Notebook on a 72-residue minibinder for a phage integrase domain

The target was the phage integrase central domain-containing protein from Moraxella caprae.

Target sequence: MDPLENRDAQKQNELIKRANTLNHFIDEWQTIQHAKNLAPDTYRKQNDNTARIRKSLGHLQITDISPATIIEFVNDIQKTRIYKGIEVKGVLKSILQIAVSRRIINHNPASDLTGTYT

Starting binder, the first working design: SREEAIKEQFKFYLDLLKDFKKLLEKKKAVEDSGGEGSEEELEAIEEDLDDIESAAQNAYEELQELIAAAAA

Structure prediction before any mutation:
């Protein structure tokens, strides 16, 4: 591969990586939610939930998010607010479902965790 | 399977409603007994009730989506 083709391929790979971060799918999810004309309090809760997700997981590649990644993130929240962790996990699951529908991943890593919060 | 996913999601939703009911009963018990620290405990219970309500709403919406997908 000549140097110019290699630089273009590397630039293409960086664009693909940025498009496949969790932050990108959070942005897409928020756009979908904003189109629904939901109550102001619902948006406030969604903003709090997505801020928690962005802070911890936002820069990860969607393909690097495993059930173990999600368990660790949820457990940290549940140290003080057990049901907030469940709420945030539900939002995260919905965001990851977009990546499934886009065929970036074949299986939602949050789907295997339903009902385990005791 | 789609049917298993629906059943699992429905159970999850019902478990959240069960916890909501238990916390309402706990709230009433704390209110009735009173005492030192009851205001802080009531605030924590109210926070949990709000979180469960939101989680249950999300779980219900996901259940409806699963049912709609299975009917398609």
């Amino acid at each position: 591969m000549d140097p110019l083709e290699n630089r273009d391929a590397q630039k293409q790979n960086e664009l693909i990586k940025r498009a496949n971060t969790l932050n990108h799918f959070i942005d897409e999810w928020q756009t979908i939610q904003h189109a629904k004309n939901l109550a102001p309090d619902t948006y406030r809760k969604q903003n709090d939930n997505t801020a928690r997700i962005r802070k911890s997981l936002g820069h990860l590649q969607i393909t690097d998010i495993s059930p173990a990644t999600i368990i660790e993130f949820v457990n940290d929240i549940q140290k003080t607010r057990i049901y907030k962790g469940i709420e945030v996990k539900g939002v995260l699951k919905s965001i990851l479902q977009i990546a499934v529908s886009r065929r970036i991943i074949n299986h939602n890593p949050a789907s295997d965790l339903t009902g385990t919060y005791t | 399977s789609r049917e298993e996913a629906i059943k699992e999601q429905f159970k999850f939703y019902l478990d959240l409603l069960k916890d909501f009911k238990k916390l309402l009963e706990k709230k009433k018990a704390v209110e009735d007994s009173g005492g030192e620290g009851s205001e802080e405990e009531l605030e924590a219970i109210e926070e949990d009730l709000d979180d469960i309500e939101s989680a249950a709403q999300n779980a219900y919406e996901e259940l409806q989506e699963l049912i709609a997908a299975a009917a398609a």

Nothing here was measured: the structures were modelled, and each effect was judged by comparing how a structure prediction model rated the interfaces.

The first candidate made three replacements in the binder's second helix: D to F at position 51, A to E at position 55 and E to P at position 62. Think of the trio as a large predicted downgrade to binding; the working design stood. D51 had formed salt bridges with the target's R81 and K84, hydrogen-bonded through its side chain to K84's backbone, and lain against Y83. A55 had rested on E87, and E62 had paired with K93. The changed binder had no reliable predicted placement, so its new contacts could not be read. A likely factor is that phenylalanine has no charge to offer R81 and K84.

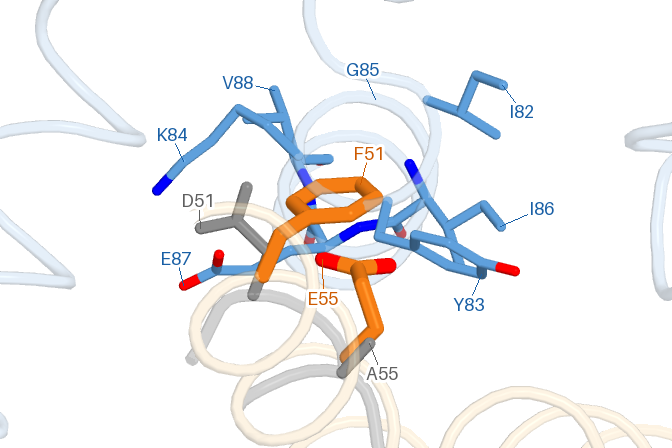
D to F at position 51 and A to E at position 55, laid onto the earlier design's pose near Y83, K84 and E87, with the old side chains gray, the new ones orange and the target blue. The close-ups each come from a single predicted structure, whose polar contacts are dashed; the description keeps to bonds found in a majority of the models.

The next candidate paired I to V at position 52 with E to D at position 62. The way I see it, this pair is a predicted loss for binding, so neither replacement was kept. V52 still packed against the target's Y83, as I52 had. At the far end of the helix, E62 had held K93 by a salt bridge, while D62 only grazed S94. The binder's F12 also lost its contact with G115. Aspartate carries the same charge as glutamate on a shorter side chain, which probably fell short of K93.

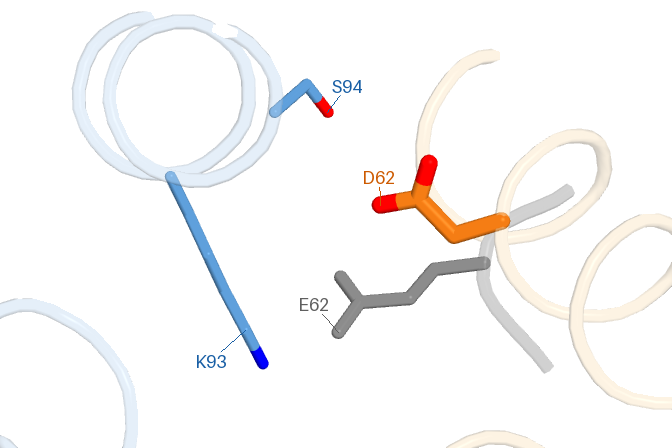
E to D at position 62, with the target's K93 and S94.

Another candidate brought in two aromatics on helix 2: D to W at position 51 and A to Y at position 55. Incorporating both will, by prediction, reduce affinity greatly, and the working design was unchanged. W51 took the place of the acid that had bridged R81 and K84, and Y55 replaced a small alanine resting on the target's E87. Neither new side chain could be placed with confidence. Tryptophan could still have stacked on Y83, but it could not replace the lost negative charge, which may be why the pair failed.

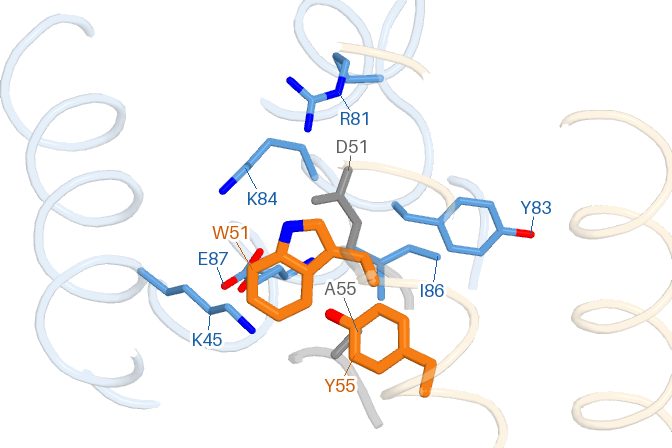
D to W at position 51 and A to Y at position 55, with the target's R81, Y83, K84 and E87 among the residues drawn.

Then came Q to N at position 9, E to M at position 47 and D to M at position 48. If these replacements are made, the binder is predicted to bind the target worse; none was carried forward. On helix 1, Q9 had only brushed K93 and T114, and N9 held nothing steadily. On helix 2, M47 still lay against the target's R81 but lost E47's salt bridge to it, and M48 kept the packing on Y83. The unchanged D51 also lost its salt bridge to K84. The missing charge at position 47 is the plainest candidate for a cause.

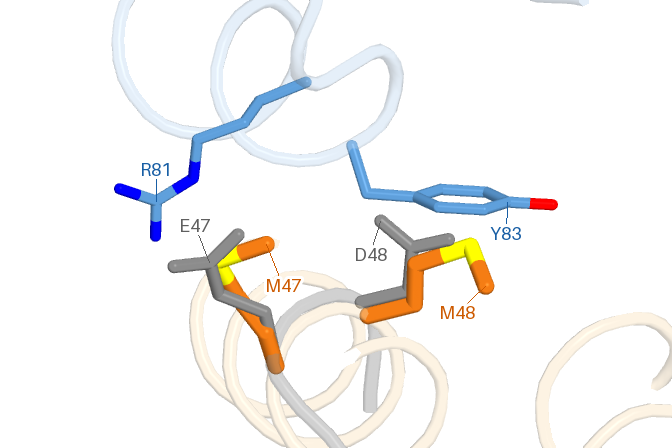
E to M at position 47 and D to M at position 48, with the target's R81 and Y83.

The following candidate combined E to D at position 8, D to S at position 19 and D to M at position 48. After these replacements, the binder likely binds about as before, by prediction, and the working design was kept. E8 had scarcely met T114, and D8 had no steady contact. S19 gave up D19's hydrogen bond to the target's Y83 but still packed on that ring, as did M48. F12 lost G115. Perhaps the packing kept on Y83 made up for the lost polar contact.

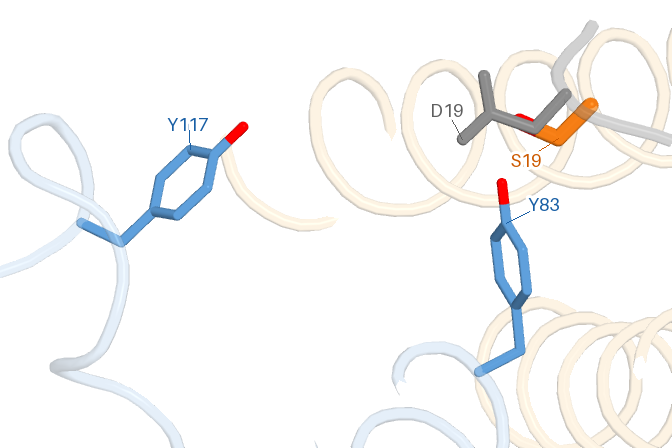
D to S at position 19, with the target's Y83 and Y117.

Next were E to K at position 8, Q to M at position 9 and D to K at position 51. Think of this set as a large predicted downgrade to binding; the working design remained in place. Positions 8 and 9 had made only fleeting contacts with the target, whereas D51 had bridged both R81 and K84. The model settled on no dependable pose for the new side chains. K51 would have set a positive charge beside two positive target residues, so repulsion is a reasonable suspicion.

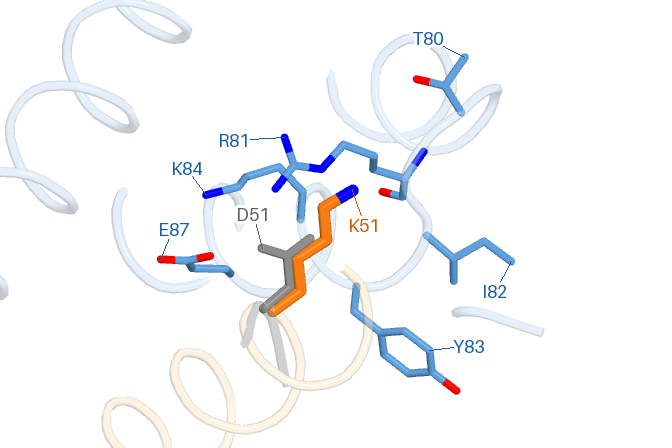
D to K at position 51, laid onto the earlier design's pose, with the target's R81, Y83, K84 and E87 among the residues drawn.

A further candidate changed helix 2 at three places: D to W at position 50, A to R at position 55 and E to Y at position 62. The way I see it, the set is a large predicted loss for binding, and it was set aside. D50 had formed a salt bridge with the target's K45, A55 had packed on E87, and E62 had paired with K93. None of the replacements had a trustworthy position. Two acids facing lysines had become uncharged aromatics, which probably hurt; R55's opposite charge to E87 was evidently no rescue.

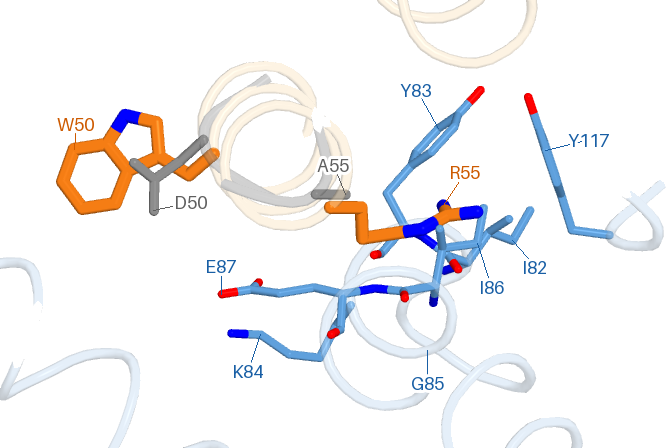
D to W at position 50 and A to R at position 55, laid onto the earlier design's pose near the target's Y83, K84, I86 and E87.

Helix 1 was the site of the next pair, F to M at position 12 and D to N at position 19. Incorporating them will, by prediction, leave affinity about where it was, so the working design did not change. F12 had packed on the target's I86, T114, G115 and Y117, yet M12 kept no steady contact. N19 lost D19's hydrogen bond to Y83 and stayed against the ring. On contacts alone this should have cost something; the model's contacts do not explain why it did not.

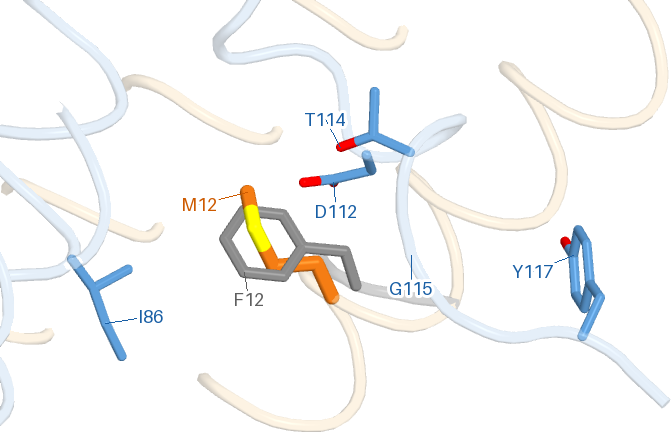
F to M at position 12, with the target's I86, T114, G115 and Y117 among the residues drawn.

The next candidate held D to Q at position 48 and I to R at position 52. If both are made, the binder is predicted to bind the target far worse, and the working design stood. Q48 lost D48's packing on Y83. R52 still touched that tyrosine, and the binder's L16 newly reached it. Elsewhere D51 lost its salt bridge to K84, A55 left E87, and E62 no longer packed on K93. A long, charged arginine in place of a greasy isoleucine may have disturbed the helix's fit.

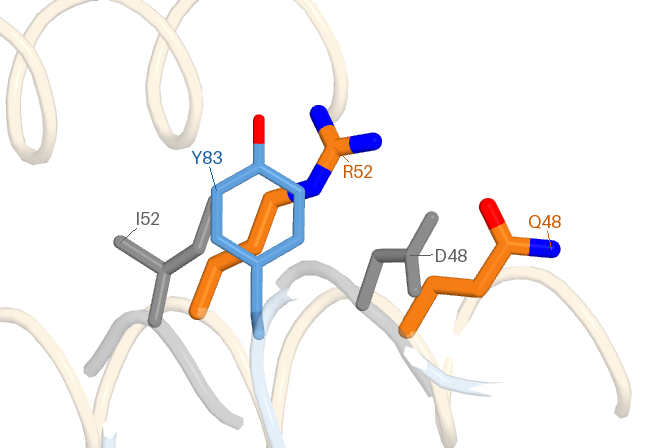
I to R at position 52 and D to Q at position 48, with the target's Y83.

After that came E to Q at position 8, F to T at position 12 and D to V at position 51. After these replacements, the binder likely binds much more loosely, by prediction; nothing was carried over. F12 had been an aromatic contact for I86 and Y117, and D51 the acid between R81 and K84. With the new residues the pose was too uncertain to read. Valine, like the aromatics tried at position 51, is uncharged, so the lost salt bridges are again a likely part of the cost.

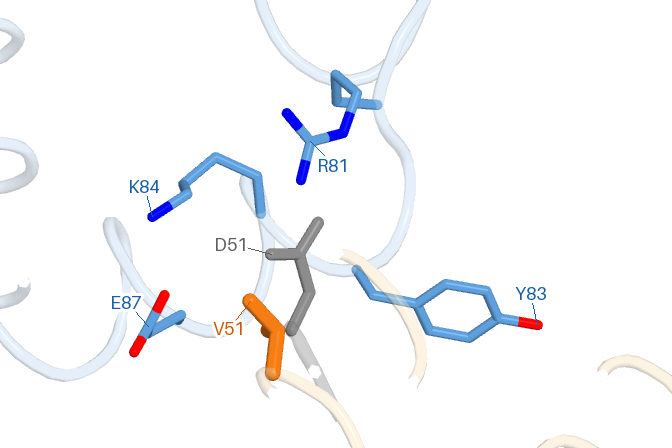
D to V at position 51, with the target's R81, Y83, K84 and E87.

Position 51 changed again in a candidate with E to Q at position 8, D to K at position 51 and S to D at position 54. Think of it as a large predicted downgrade to binding, with the working design retained. S54 had hydrogen-bonded to the target's K45 and packed on E87, while D51 had made its usual pairs with R81 and K84. No new contact could be assigned confidently. Lysine at position 51 again meant like charge near R81 and K84, the likeliest trouble, though D54 beside E87 may have added to it.

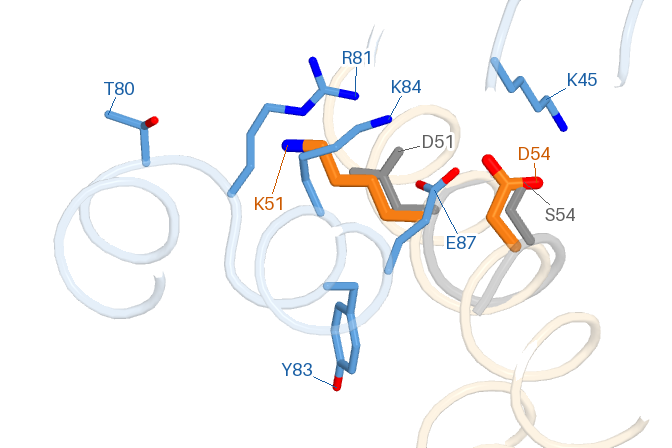
D to K at position 51 and S to D at position 54, laid onto the earlier design's pose near the target's K45, R81, K84 and E87.

The next replacements were D to E at position 48 and D to Y at position 50. The way I see it, the pair is a predicted loss for binding, and the working design held. E48 packed on Y83 as D48 had. Y50 packed on K45 and E87 but gave up the salt bridge to K45. On helix 1, Q9 gained a hydrogen bond to G115's backbone, F12 reached T116 and L16 reached Y83; on helix 2, S54 lost K45, A55 lost E87 and E62 lost its packing on K93. The missing charge at position 50 may have outweighed the gains.

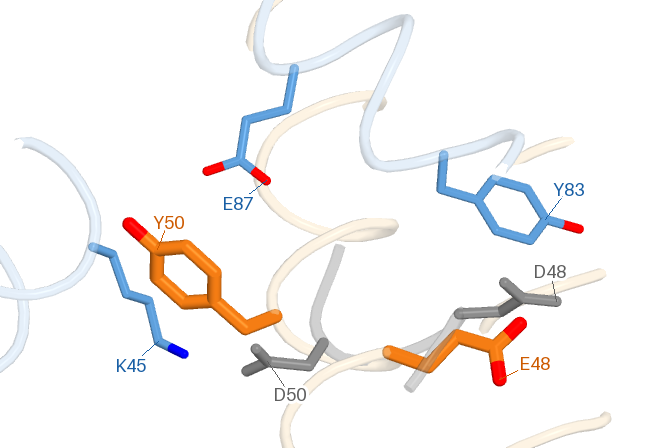
D to Y at position 50 and D to E at position 48, with the target's K45, Y83 and E87.

E to R at position 8, S to A at position 38 and D to E at position 48 followed. Incorporating them will, by prediction, boost affinity, and all three entered the working design. R8 merely grazed G115, A38 touched nothing, and E48 stayed on Y83. Helix 1 gained more: F12 met T116, D15 met Y117 and L16 met Y83. Against that, D51 lost its salt bridge to K84, A55 left E87 and E62 lost its packing on K93. The fuller helix 1 contact may explain the gain, but the trio cannot be separated.

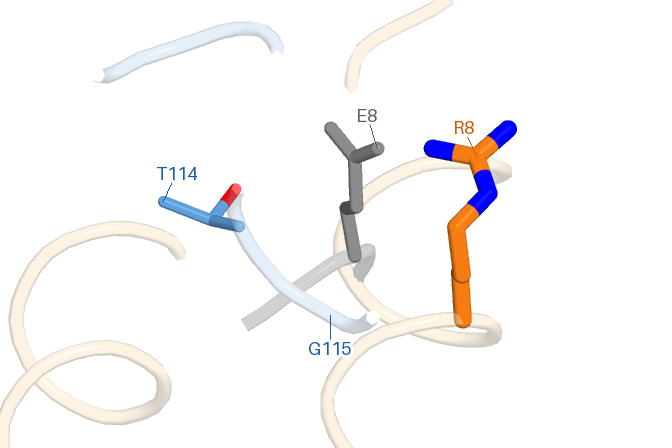
E to R at position 8, with the target's T114 and G115.

On this new working design, Q to L at position 9 was joined by N to S at position 58. If they are made, the binder is predicted to bind the target far worse, so both were dropped. Q9's side chain had hydrogen-bonded to G115's backbone; L9 packed on Y117 instead. S58 brushed I86 and G90, little different from N58. R8 gained packing on G115, but F12 lost G115 and T116, and D15 lost Y117. Leucine cannot form the side-chain hydrogen bond glutamine made, which may have unsettled this end of helix 1.

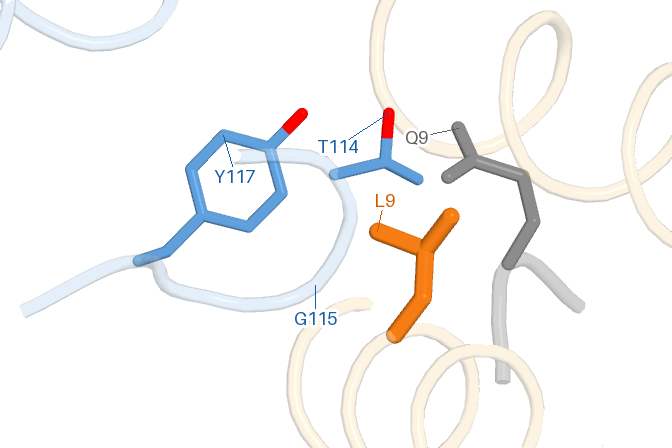
Q to L at position 9, with the target's T114, G115 and Y117.

Helix 1 changed again with F to I at position 12 and D to N at position 19. After this pair, the binder likely binds much more loosely, by prediction, and the working design was left alone. F12 had packed on I86, G115, T116 and Y117; I12 held none of them steadily. N19 kept the hydrogen bond to Y83 but lost D19's bond to Y117. D15 and L16 also came away from Y117, and E48 from Y83. R8's new salt bridge to D112 and A55's packing on E87 did not compensate. Isoleucine lacks the aromatic ring, a probable factor.

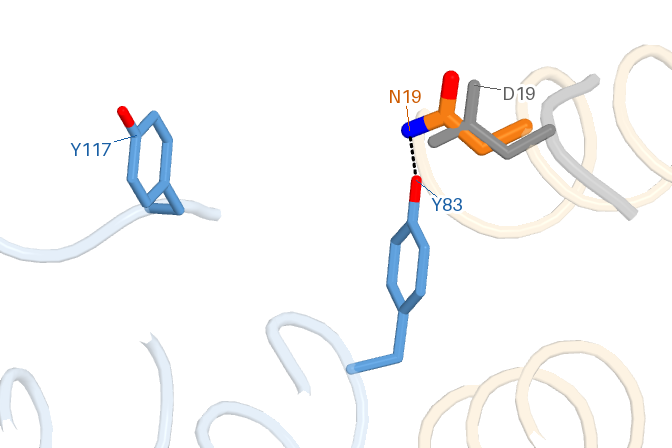
D to N at position 19, with the target's Y83 and Y117.

The next candidate put I to V at position 52 together with S to G at position 54. Think of the pair as a predicted upgrade to binding; both replacements were adopted. V52 still packed on Y83. G54 lost S54's hydrogen bond to K45 and its packing on E87, keeping only slight contact with each. Meanwhile D15's backbone hydrogen-bonded to Y117, D50 gained a salt bridge with R44, and D51 regained its own with K84, though E48 left Y83. The added charge pairs probably repaid what glycine gave up.

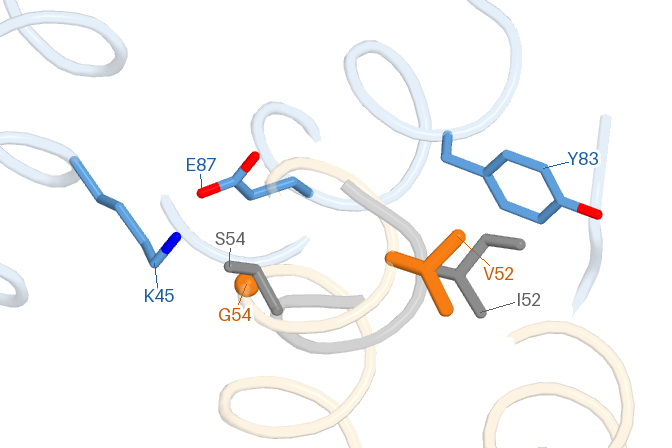
S to G at position 54 and I to V at position 52, with the target's K45, Y83 and E87.

Three larger side chains were then placed on the updated working design: D to F at position 15, L to Y at position 16 and G to W at position 54. The way I see it, the set is a large predicted loss for binding, and none was kept. D15 had packed on Y117 besides its backbone hydrogen bond, L16 had packed on Y83 and Y117, and G54 had lain lightly by K45 and E87. No new side chain had a dependable position. Crowding is the likely reason, since every replacement was bulkier.

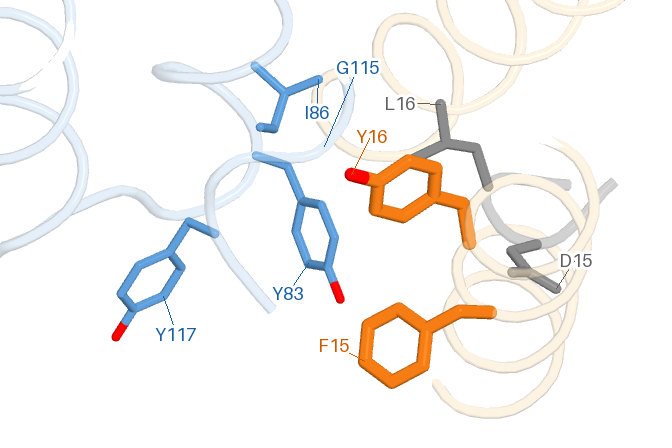
L to Y at position 16 and D to F at position 15, with the target's Y83, I86, G115 and Y117.

The best design overall was therefore the starting binder with R8, A38, E48, V52 and G54, predicted to bind far better than the start.

Final binder: SREEAIKRQFKFYLDLLKDFKKLLEKKKAVEDSGGEGAEEELEAIEEELDDVEGAAQNAYEELQELIAAAAA

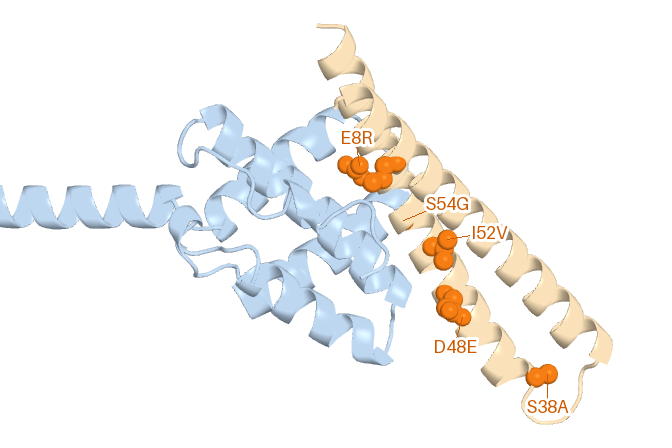
The whole final complex, with the target pale blue, the binder pale orange and the side chains that differ from the start shown as orange spheres.

What the predictions favor for this target is an acidic face on helix 2 set against its basic patch. Position 51 should stay aspartate, near R81 and K84: aromatics, valine and lysine there all came with large predicted losses, though always in company. Position 50 also favors aspartate, for K45 and R44, and position 47 glutamate, for R81. Glutamate at position 62 suits K93; shortening or removing it never went with a gain.

Around Y83, position 52 wants a compact greasy residue. Valine appeared in both a losing and a winning pair, so it is tolerated rather than proven better, while arginine fared badly. Position 48 is more forgiving, with mixed results for methionine and glutamate. Position 54 favors something small, and A55 is best left alone, since larger or charged residues there accompanied large losses.

On helix 1, F12 and L16 offer greasy contact to I86, Y83 and Y117. Phenylalanine at position 12 is the safer choice, although methionine once cost nothing. D19 adds hydrogen bonds to Y83 and Y117, but its replacements were sometimes neutral. Q9 is best kept polar and full length, as asparagine, methionine and leucine all came with losses. Arginine at position 8 arrived with a gain, but lysine there did not, so its own share is unknown. Above all, avoid placing positive charge near R81 and K84, or bulk where helix 2 runs close to E87.